Interviewer: What chemical problem does this site pose?

Designer: The target, an HPr domain-containing protein from Anaerostipes caccae, presents a long helical surface rich in aromatic and aliphatic side chains, with charged groups scattered around it. A binder has to cover the oily part without stranding those charges. The structures and binding outcomes here are all predictions, with no measured affinities behind them.

Interviewer: The target sequence is: MYLPPCFLLSLFADLYFIHFIRFLSIYSYEKFDFPLKKLYHDIASAKKKGVFDMKTYKILLDSIDKVKDFVNLINRFKSEIDLASGRYVVDAKSIMGIFSLELSKPLLLTVYGEDELEDIENALNPFILD

The starting design, an 81-residue helical minibinder, is: SLRRELLEIYLQALEIMLAIVEDDVPNDPDARAARAELEEAKRRVEEALKNPDNLPSYSEIARIVMPAFIAFDDYAVKKQQ

In silico complex, binder last:
Amino acid sequence: MYLPPCFLLSLFADLYFIHFIRFLSIYSYEKFDFPLKKLYHDIASAKKKGVFDMKTYKILLDSIDKVKDFVNLINRFKSEIDLASGRYVVDAKSIMGIFSLELSKPLLLTVYGEDELEDIENALNPFILD
Amino acid sequence: SLRRELLEIYLQALEIMLAIVEDDVPNDPDARAARAELEEAKRRVEEALKNPDNLPSYSEIARIVMPAFIAFDDYAVKKQQ
């Protein structure tokens, strides 16, 4: 299965990280024993805390009015939110950053954390593609 | 914070990746390219951790580490072949 690296940058970083962890389980058994045990422990602890929690949506912002409405809605939230187009990732709250993207195509929006997720989904509904 | 913990986990991974590629650096151009990217990512992660009250965003963290993760993966795939 092929996933373009630029379209899913944050998720793709996690996938490369998982691939690296699998590589370590095969590659060297004793040379890195303590650093690996520490790394695996810290990953497990961080996962329980939600360090790796994120949710993605496909949206379309193909007019200036949509971008303005989107930025106004999104800036109400404290959660970090990214927009990606191919390899380019920008802060979803930055109108200037958004205009640097290819807006004629669907964008990947990523919300980090769960605290405001339901409210953000409701606000995003007019922009979400199915 | 969650971003600080992510950066600390990525730093541990980058250090292990660097140790792995170093054995091949004299003889493998992919290992040398990976070391260069890994060292730059490590430097930027360490710099970010010096300012815990103003950590980079998740998207900035991804931009810092992705070149290194990609370069290491290229090296690792070829080594497994």
């Amino acid at each position: 299965m092929y996933l373009p690296p630029c379209f899913l940058l944050s998720l793709f970083a996690d996938l490369y990280f998982i691939h690296f962890i699998r590589f370590l389980s095969i590659y060297s058994y004793e040379k890195f024993d303590f650093p690996l045990k520490k790394l695996y422990h810290d990953i497990a602890s961080a996962k329980k805390k939600g360090v790796f929690d994120m949710k993605t949506y496909k949206i379309l912002l193909d007019s200036i009015d949509k971008v303005k409405d989107f930025v106004n809605l999104i800036n109400r939230f404290k959660s970090e939110i990214d927009l990606a187009s191919g390899r380019y990732v920008v802060d979803a709250k930055s109108i200037m950053g958004i205009f640097s993207l290819e807006l004629s195509k669907p964008l990947l929006l990523t919300v980090y954390g769960e605290d405001e997720l339901e409210d953000i989904e409701n606000a995003l509904n007019p922009f979400i593609l199915d | 914070s969650l971003r600080r913990e992510l950066l600390e986990i990525y730093l541990q991974a980058l250090e292990i990746m660097l140790a792995i590629v170093e054995d091949d650096v004299p003889n493998d151009p992919d290992a040398r390219a990976a070391r260069a990217e890994l060292e730059e990512a490590k430097r930027r992660v360490e710099e970010a951790l010096k300012n815990p009250d103003n950590l980079p965003s998740y998207s900035e963290i991804a931009r810092i580490v992705m070149p290194a993760f990609i370069a290491f993966d290229d090296y690792a795939v070829k080594k497994q072949q």

What does the first trial, Y58R, change?

Designer: Binder Y58, on helix 3, rests against target E80 and Y112 and makes a backbone hydrogen bond to E80. The swap is predicted to be advantageous. Arginine keeps those contacts and adds hydrogen bonds involving target S10 and the backbone of V51, which may explain the gain. This design becomes the parent, the best so far, on which the next trial builds.

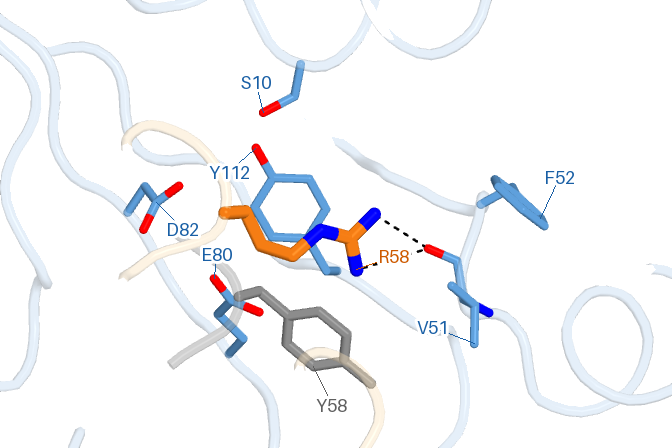
Y58R near target S10, V51, E80 and Y112, with the old side chain gray, the new one orange and target residues blue. Each close-up shows one of several predicted models, with close polar atoms joined by dashes; the discussion ignores those that don't recur across predictions.

Interviewer: What about M17D, on helix 1?

Designer: The methionine lies against target F20. Predicted affinity decreases, so the parent stays. Aspartate still reaches F20, but binder I16 loses that ring. A short, charged side chain is probably costly beside an aromatic surface.

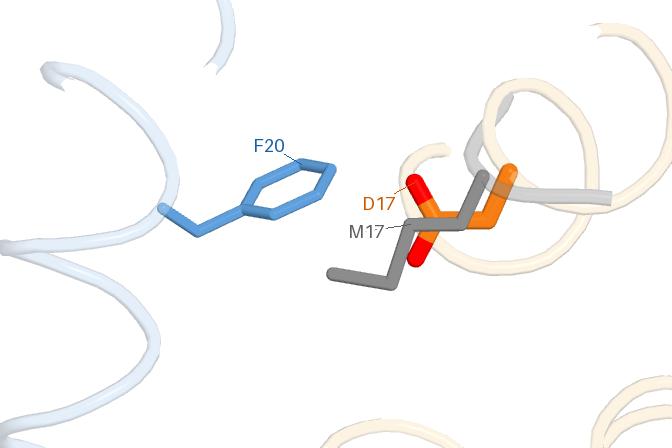
M17D beside target F20.

Interviewer: How do S59Q, P67I and D73H fare together?

Designer: On helix 3, S59 only grazes the target around S10 and D82, P67 has no lasting contact, and D73 leans on target Y16. The combination is a better predicted binder and becomes the parent. Q59 hydrogen-bonds to target Y112 and the backbone of C6, H73 lies against target Y16 and H19, and I67 finds no regular partner. Either new set of contacts could help, but this trial cannot separate them.

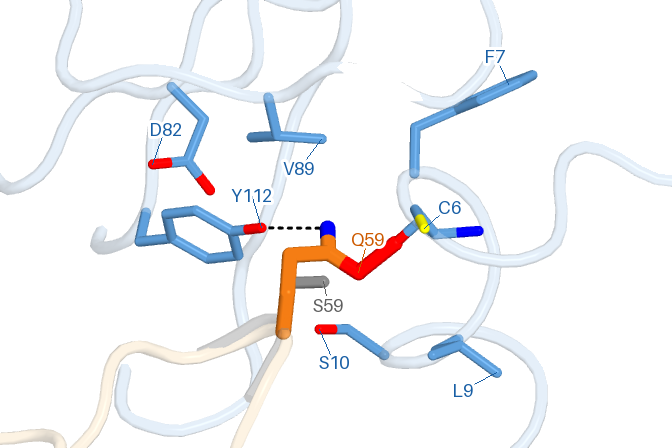
S59Q among target C6, F7, S10, D82 and Y112.

Interviewer: And R3L, A19I and D23N?

Designer: All are on helix 1. R3 and D23 form salt bridges with target E80 and K31, respectively, while A19 touches target F32. The set is predicted to destabilize the complex and is dropped. L3 meets target V89 and I19 keeps F32, but N23 hardly reaches K31. Losing the charge pairs is a plausible cause.

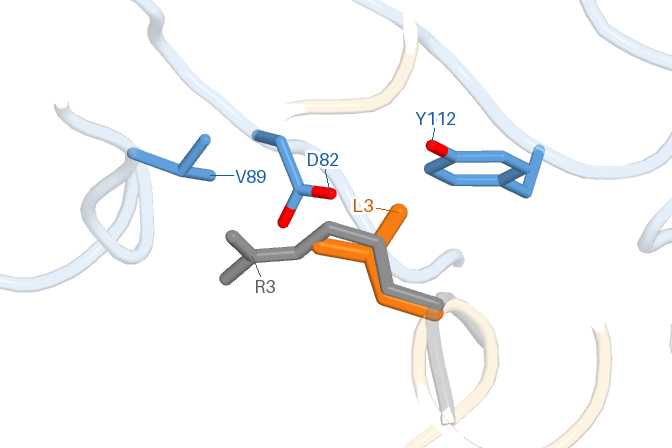
R3L near target D82, V89 and Y112, with the old binder overlaid on the new pose.

Interviewer: What happens with A13V?

Designer: Binder A13 nestles against target F17 and F20. The valine version is a poorer predicted binder, so alanine stays. Valine adds target L39, yet binder F69 loses F17. The branched side chain may crowd a snug spot, and it is also less comfortable in a helix.

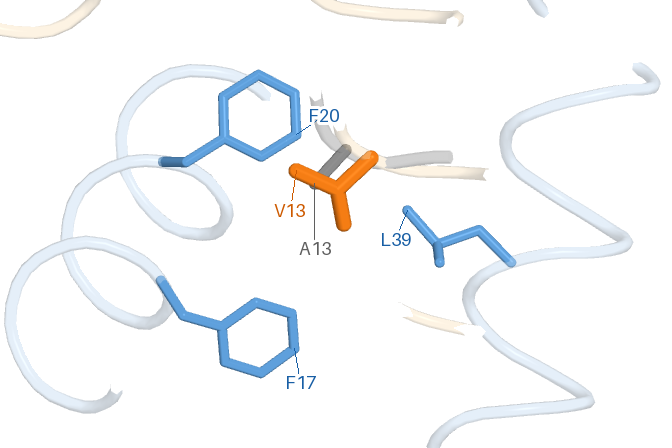
A13V against target F17, F20 and L39.

Interviewer: Where do I9L, R58M and H73K lead?

Designer: Binder I9 sits among target F17, D42, I43 and F52, R58 has its hydrogen bonds, and H73 contacts target Y16 and H19. Predicted affinity decreases sharply, and none is kept. The leucine retains the isoleucine's partners, but M58 merely brushes target D82 and Y112, and K73 turns to target F23. The lost hydrogen bonds are a suspect, though the blame may be shared.

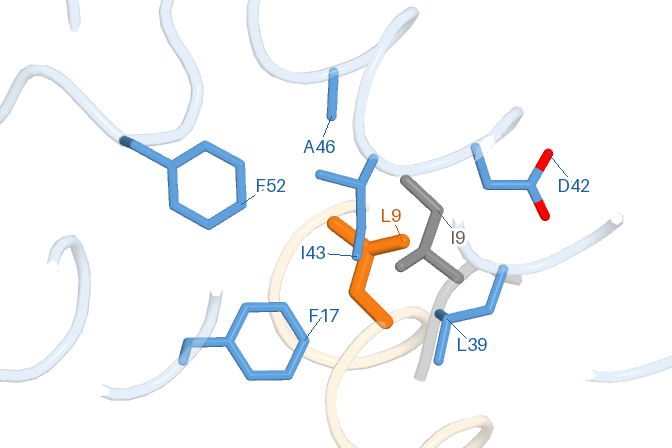
I9L among target F17, D42, I43 and F52.

Interviewer: What does H73S do alone?

Designer: It removes the ring lying against target Y16 and H19. The swap is predicted to be tolerated, with essentially no change, and the parent keeps histidine. Serine holds only Y16, suggesting that the H19 contact contributes little.

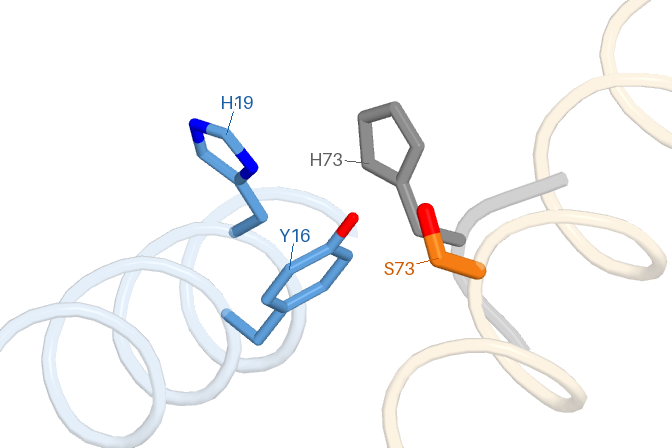
H73S beside target Y16 and H19.

Interviewer: How about I16S, Q59L and Q80S?

Designer: Binder I16 is set against target F20, P35 and L39, Q59 bonds to target C6 and Y112, and Q80 touches target F23. Together the swaps are predicted to be severely damaging and are discarded. The binder cannot be placed reliably, so there are no new contacts to read. Removing hydrophobic bulk and hydrogen bonding at once may be too much.

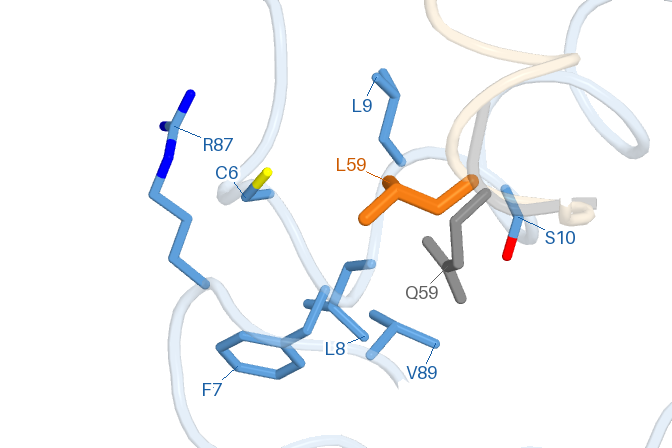
Q59L near target C6, F7, S10 and V89.

Interviewer: What comes of M17Q?

Designer: Again the methionine's partner is target F20. Predicted affinity increases, and glutamine enters the parent. It touches the same ring, so the contacts don't explain the gain. Compared with aspartate, its lack of charge may matter.

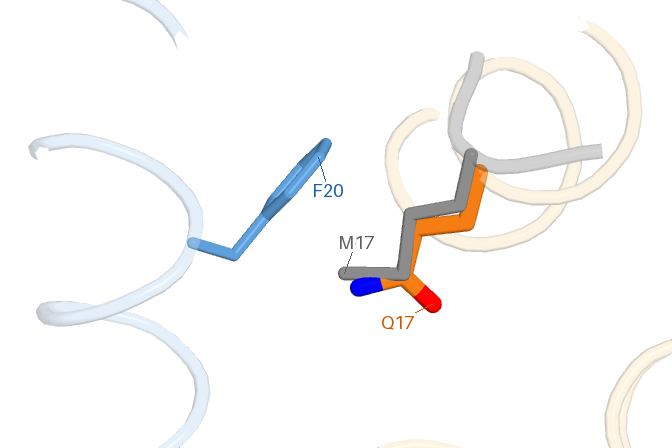
M17Q beside target F20.

Interviewer: And R58K, H73M and Q80L?

Designer: In this parent R58 bonds to target V51 and E80, H73 meets target Y16 and H19, and Q80 lies along target F23 and Y27. The result is a much poorer predicted binder, which is set aside. Lysine keeps the V51 bond but loses E80, M73 has no stable partner, and L80 just skims target I26. The grip probably loosens at both ends of helix 3.

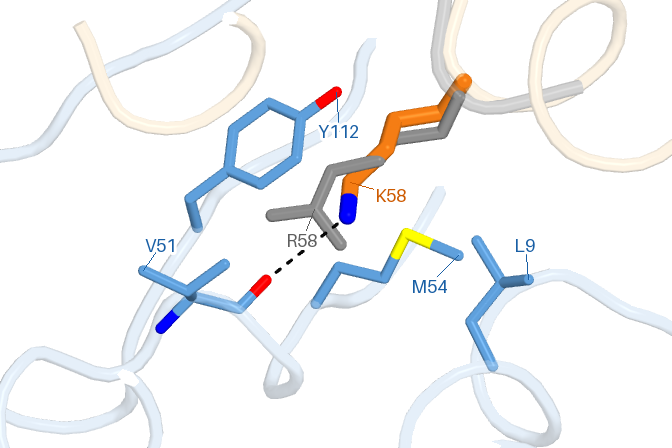
R58K near target V51, M54 and Y112, with the old binder superposed on the new pose.

Interviewer: What does Q59M change?

Designer: As now modelled, Q59 hydrogen-bonds to target S10, D82, Y112 and the backbone of L9, and touches V89. The swap is predicted to destabilize the complex, so glutamine remains. Methionine contacts target C6, L9 and V89 without those bonds. Similar length apparently cannot substitute for the amide.

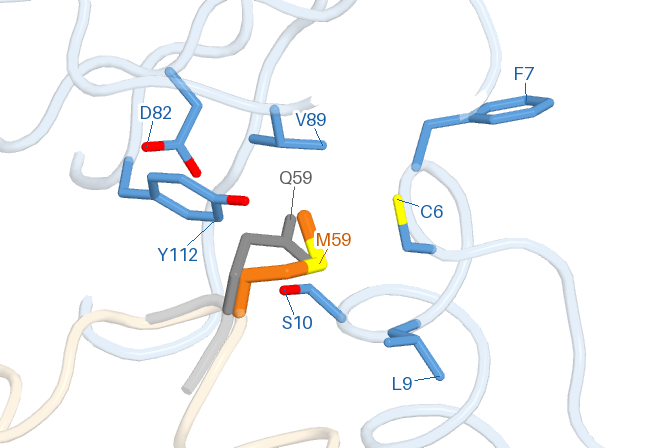
Q59M among target C6, L9, S10, D82, V89 and Y112.

Interviewer: And a ring there, Q59F?

Designer: It replaces the same hydrogen-bonded glutamine. Predicted affinity decreases greatly, and the parent stands. Phenylalanine finds the same partners as methionine, while binder R58 trades its backbone bond to target E80 for a salt bridge. A rigid ring probably adds crowding to the loss of polar bonds.

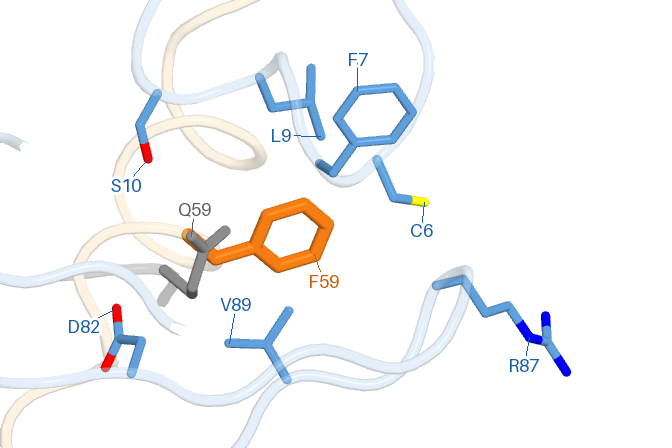
Q59F among target C6, L9, S10, D82 and V89.

Interviewer: What about Q17K, A19K and F69A?

Designer: Binder Q17 touches target F20, A19 touches target F32, and F69 covers target Y16 and F17. The trio is predicted to be highly damaging and goes no further. No trustworthy arrangement of the complex emerges. Putting charges beside aromatic rings while deleting a large hydrophobic side chain could undermine the interface, but no one swap can be singled out.

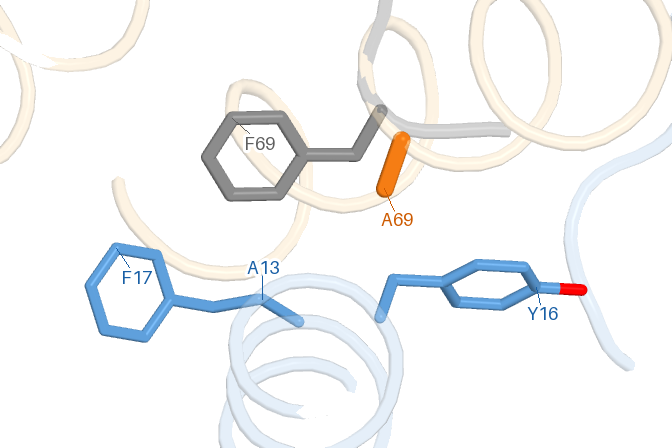
F69A near target A13, Y16 and F17, with the variant laid onto the earlier design's pose.

Interviewer: What if Q59S restores the original serine?

Designer: That again removes the amide linking target L9, S10, D82 and Y112. The variant is a poorer predicted binder, so Q59 stays. Serine contacts only target V89. With methionine and phenylalanine also faring worse, the position seems to need both reach and hydrogen bonding.

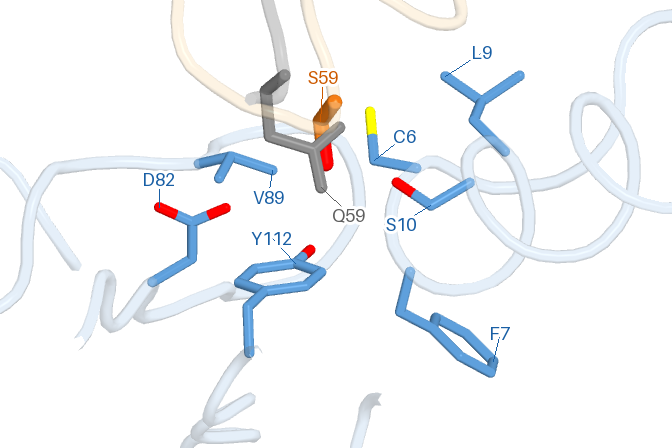
Q59S near target S10, D82, V89 and Y112.

Interviewer: How does F72K fare?

Designer: Binder F72, on helix 3, lies against target F20 and F23. The swap is predicted to destabilize the complex strongly and is not kept. Lysine goes to target L24, bonding to its backbone, and the binder shifts, losing contacts with target K49 and F52. The aromatic cluster likely helps hold the whole binder in position.

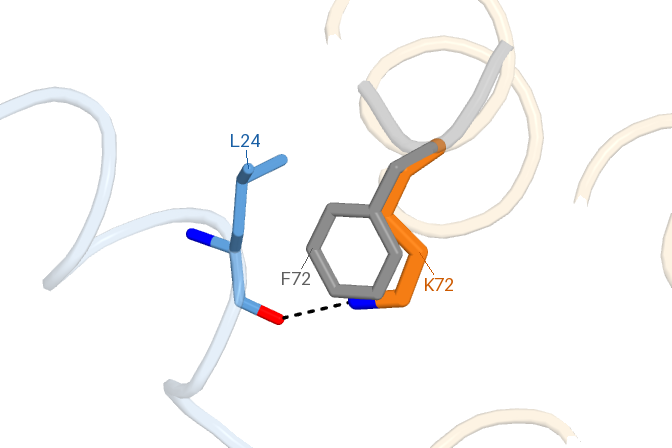
F72K beside target L24, with the old binder overlaid on the new pose.

Interviewer: And Q17A, I67P and A71L?

Designer: Binder Q17 contacts target F20, I67 now reaches target M1 and L3, and A71 has no consistent partner. The combination is predicted to be advantageous and is kept. A17 still touches F20, while P67 and L71 stay largely clear of the target. Binder I16 and I20 gain target L24, and binder L38 gains F20. Alanine may make room for this repacking, but the credit belongs to the set.

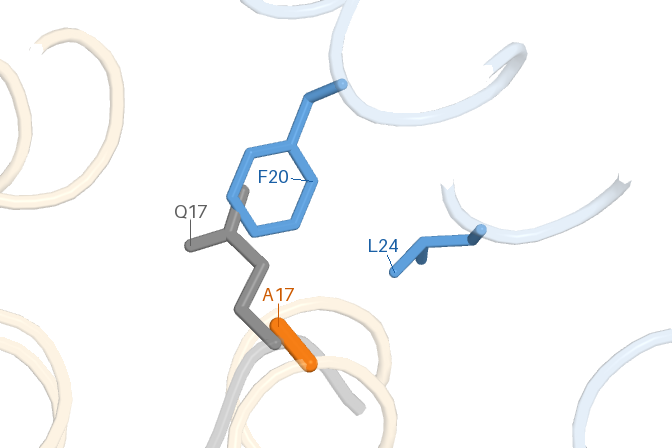
Q17A near target F20 and L24.

Interviewer: Which design is best overall?

Designer: This last one, a far better predicted binder than the start, with a confidently modelled interface. Its net swaps are M17A, Y58R, S59Q, A71L and D73H.

Its sequence is: SLRRELLEIYLQALEIALAIVEDDVPNDPDARAARAELEEAKRRVEEALKNPDNLPSRQEIARIVMPAFILFHDYAVKKQQ

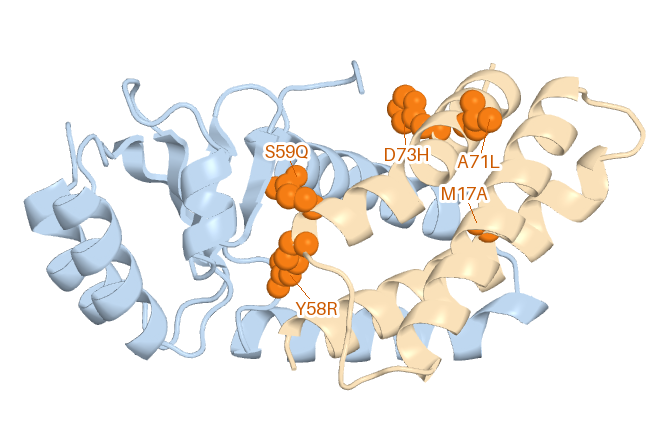
The final complex, with the target pale blue, the binder pale orange and side chains that differ from the start as orange spheres.

Interviewer: So what does this target want from a binder?

Designer: The predictions favor hydrophobic cover along target Y16, F17, F20, F23 and L24, supplied by binder I9, I16, I20, M66, F69 and F72, although only F72 among these is tested alone. They favor a small residue at binder position 13 and an uncharged one at 17, while 73 accepts histidine or serine. At the polar end they prefer long hydrogen-bonding side chains: R58 for target V51 and E80, and Q59 for target S10, D82 and Y112. The salt bridges from binder R3 to target E80 and binder E5 to target K49 persist in the final model. What they disfavor is charge against target F20, valine at binder position 13, and an oily or short side chain at 59.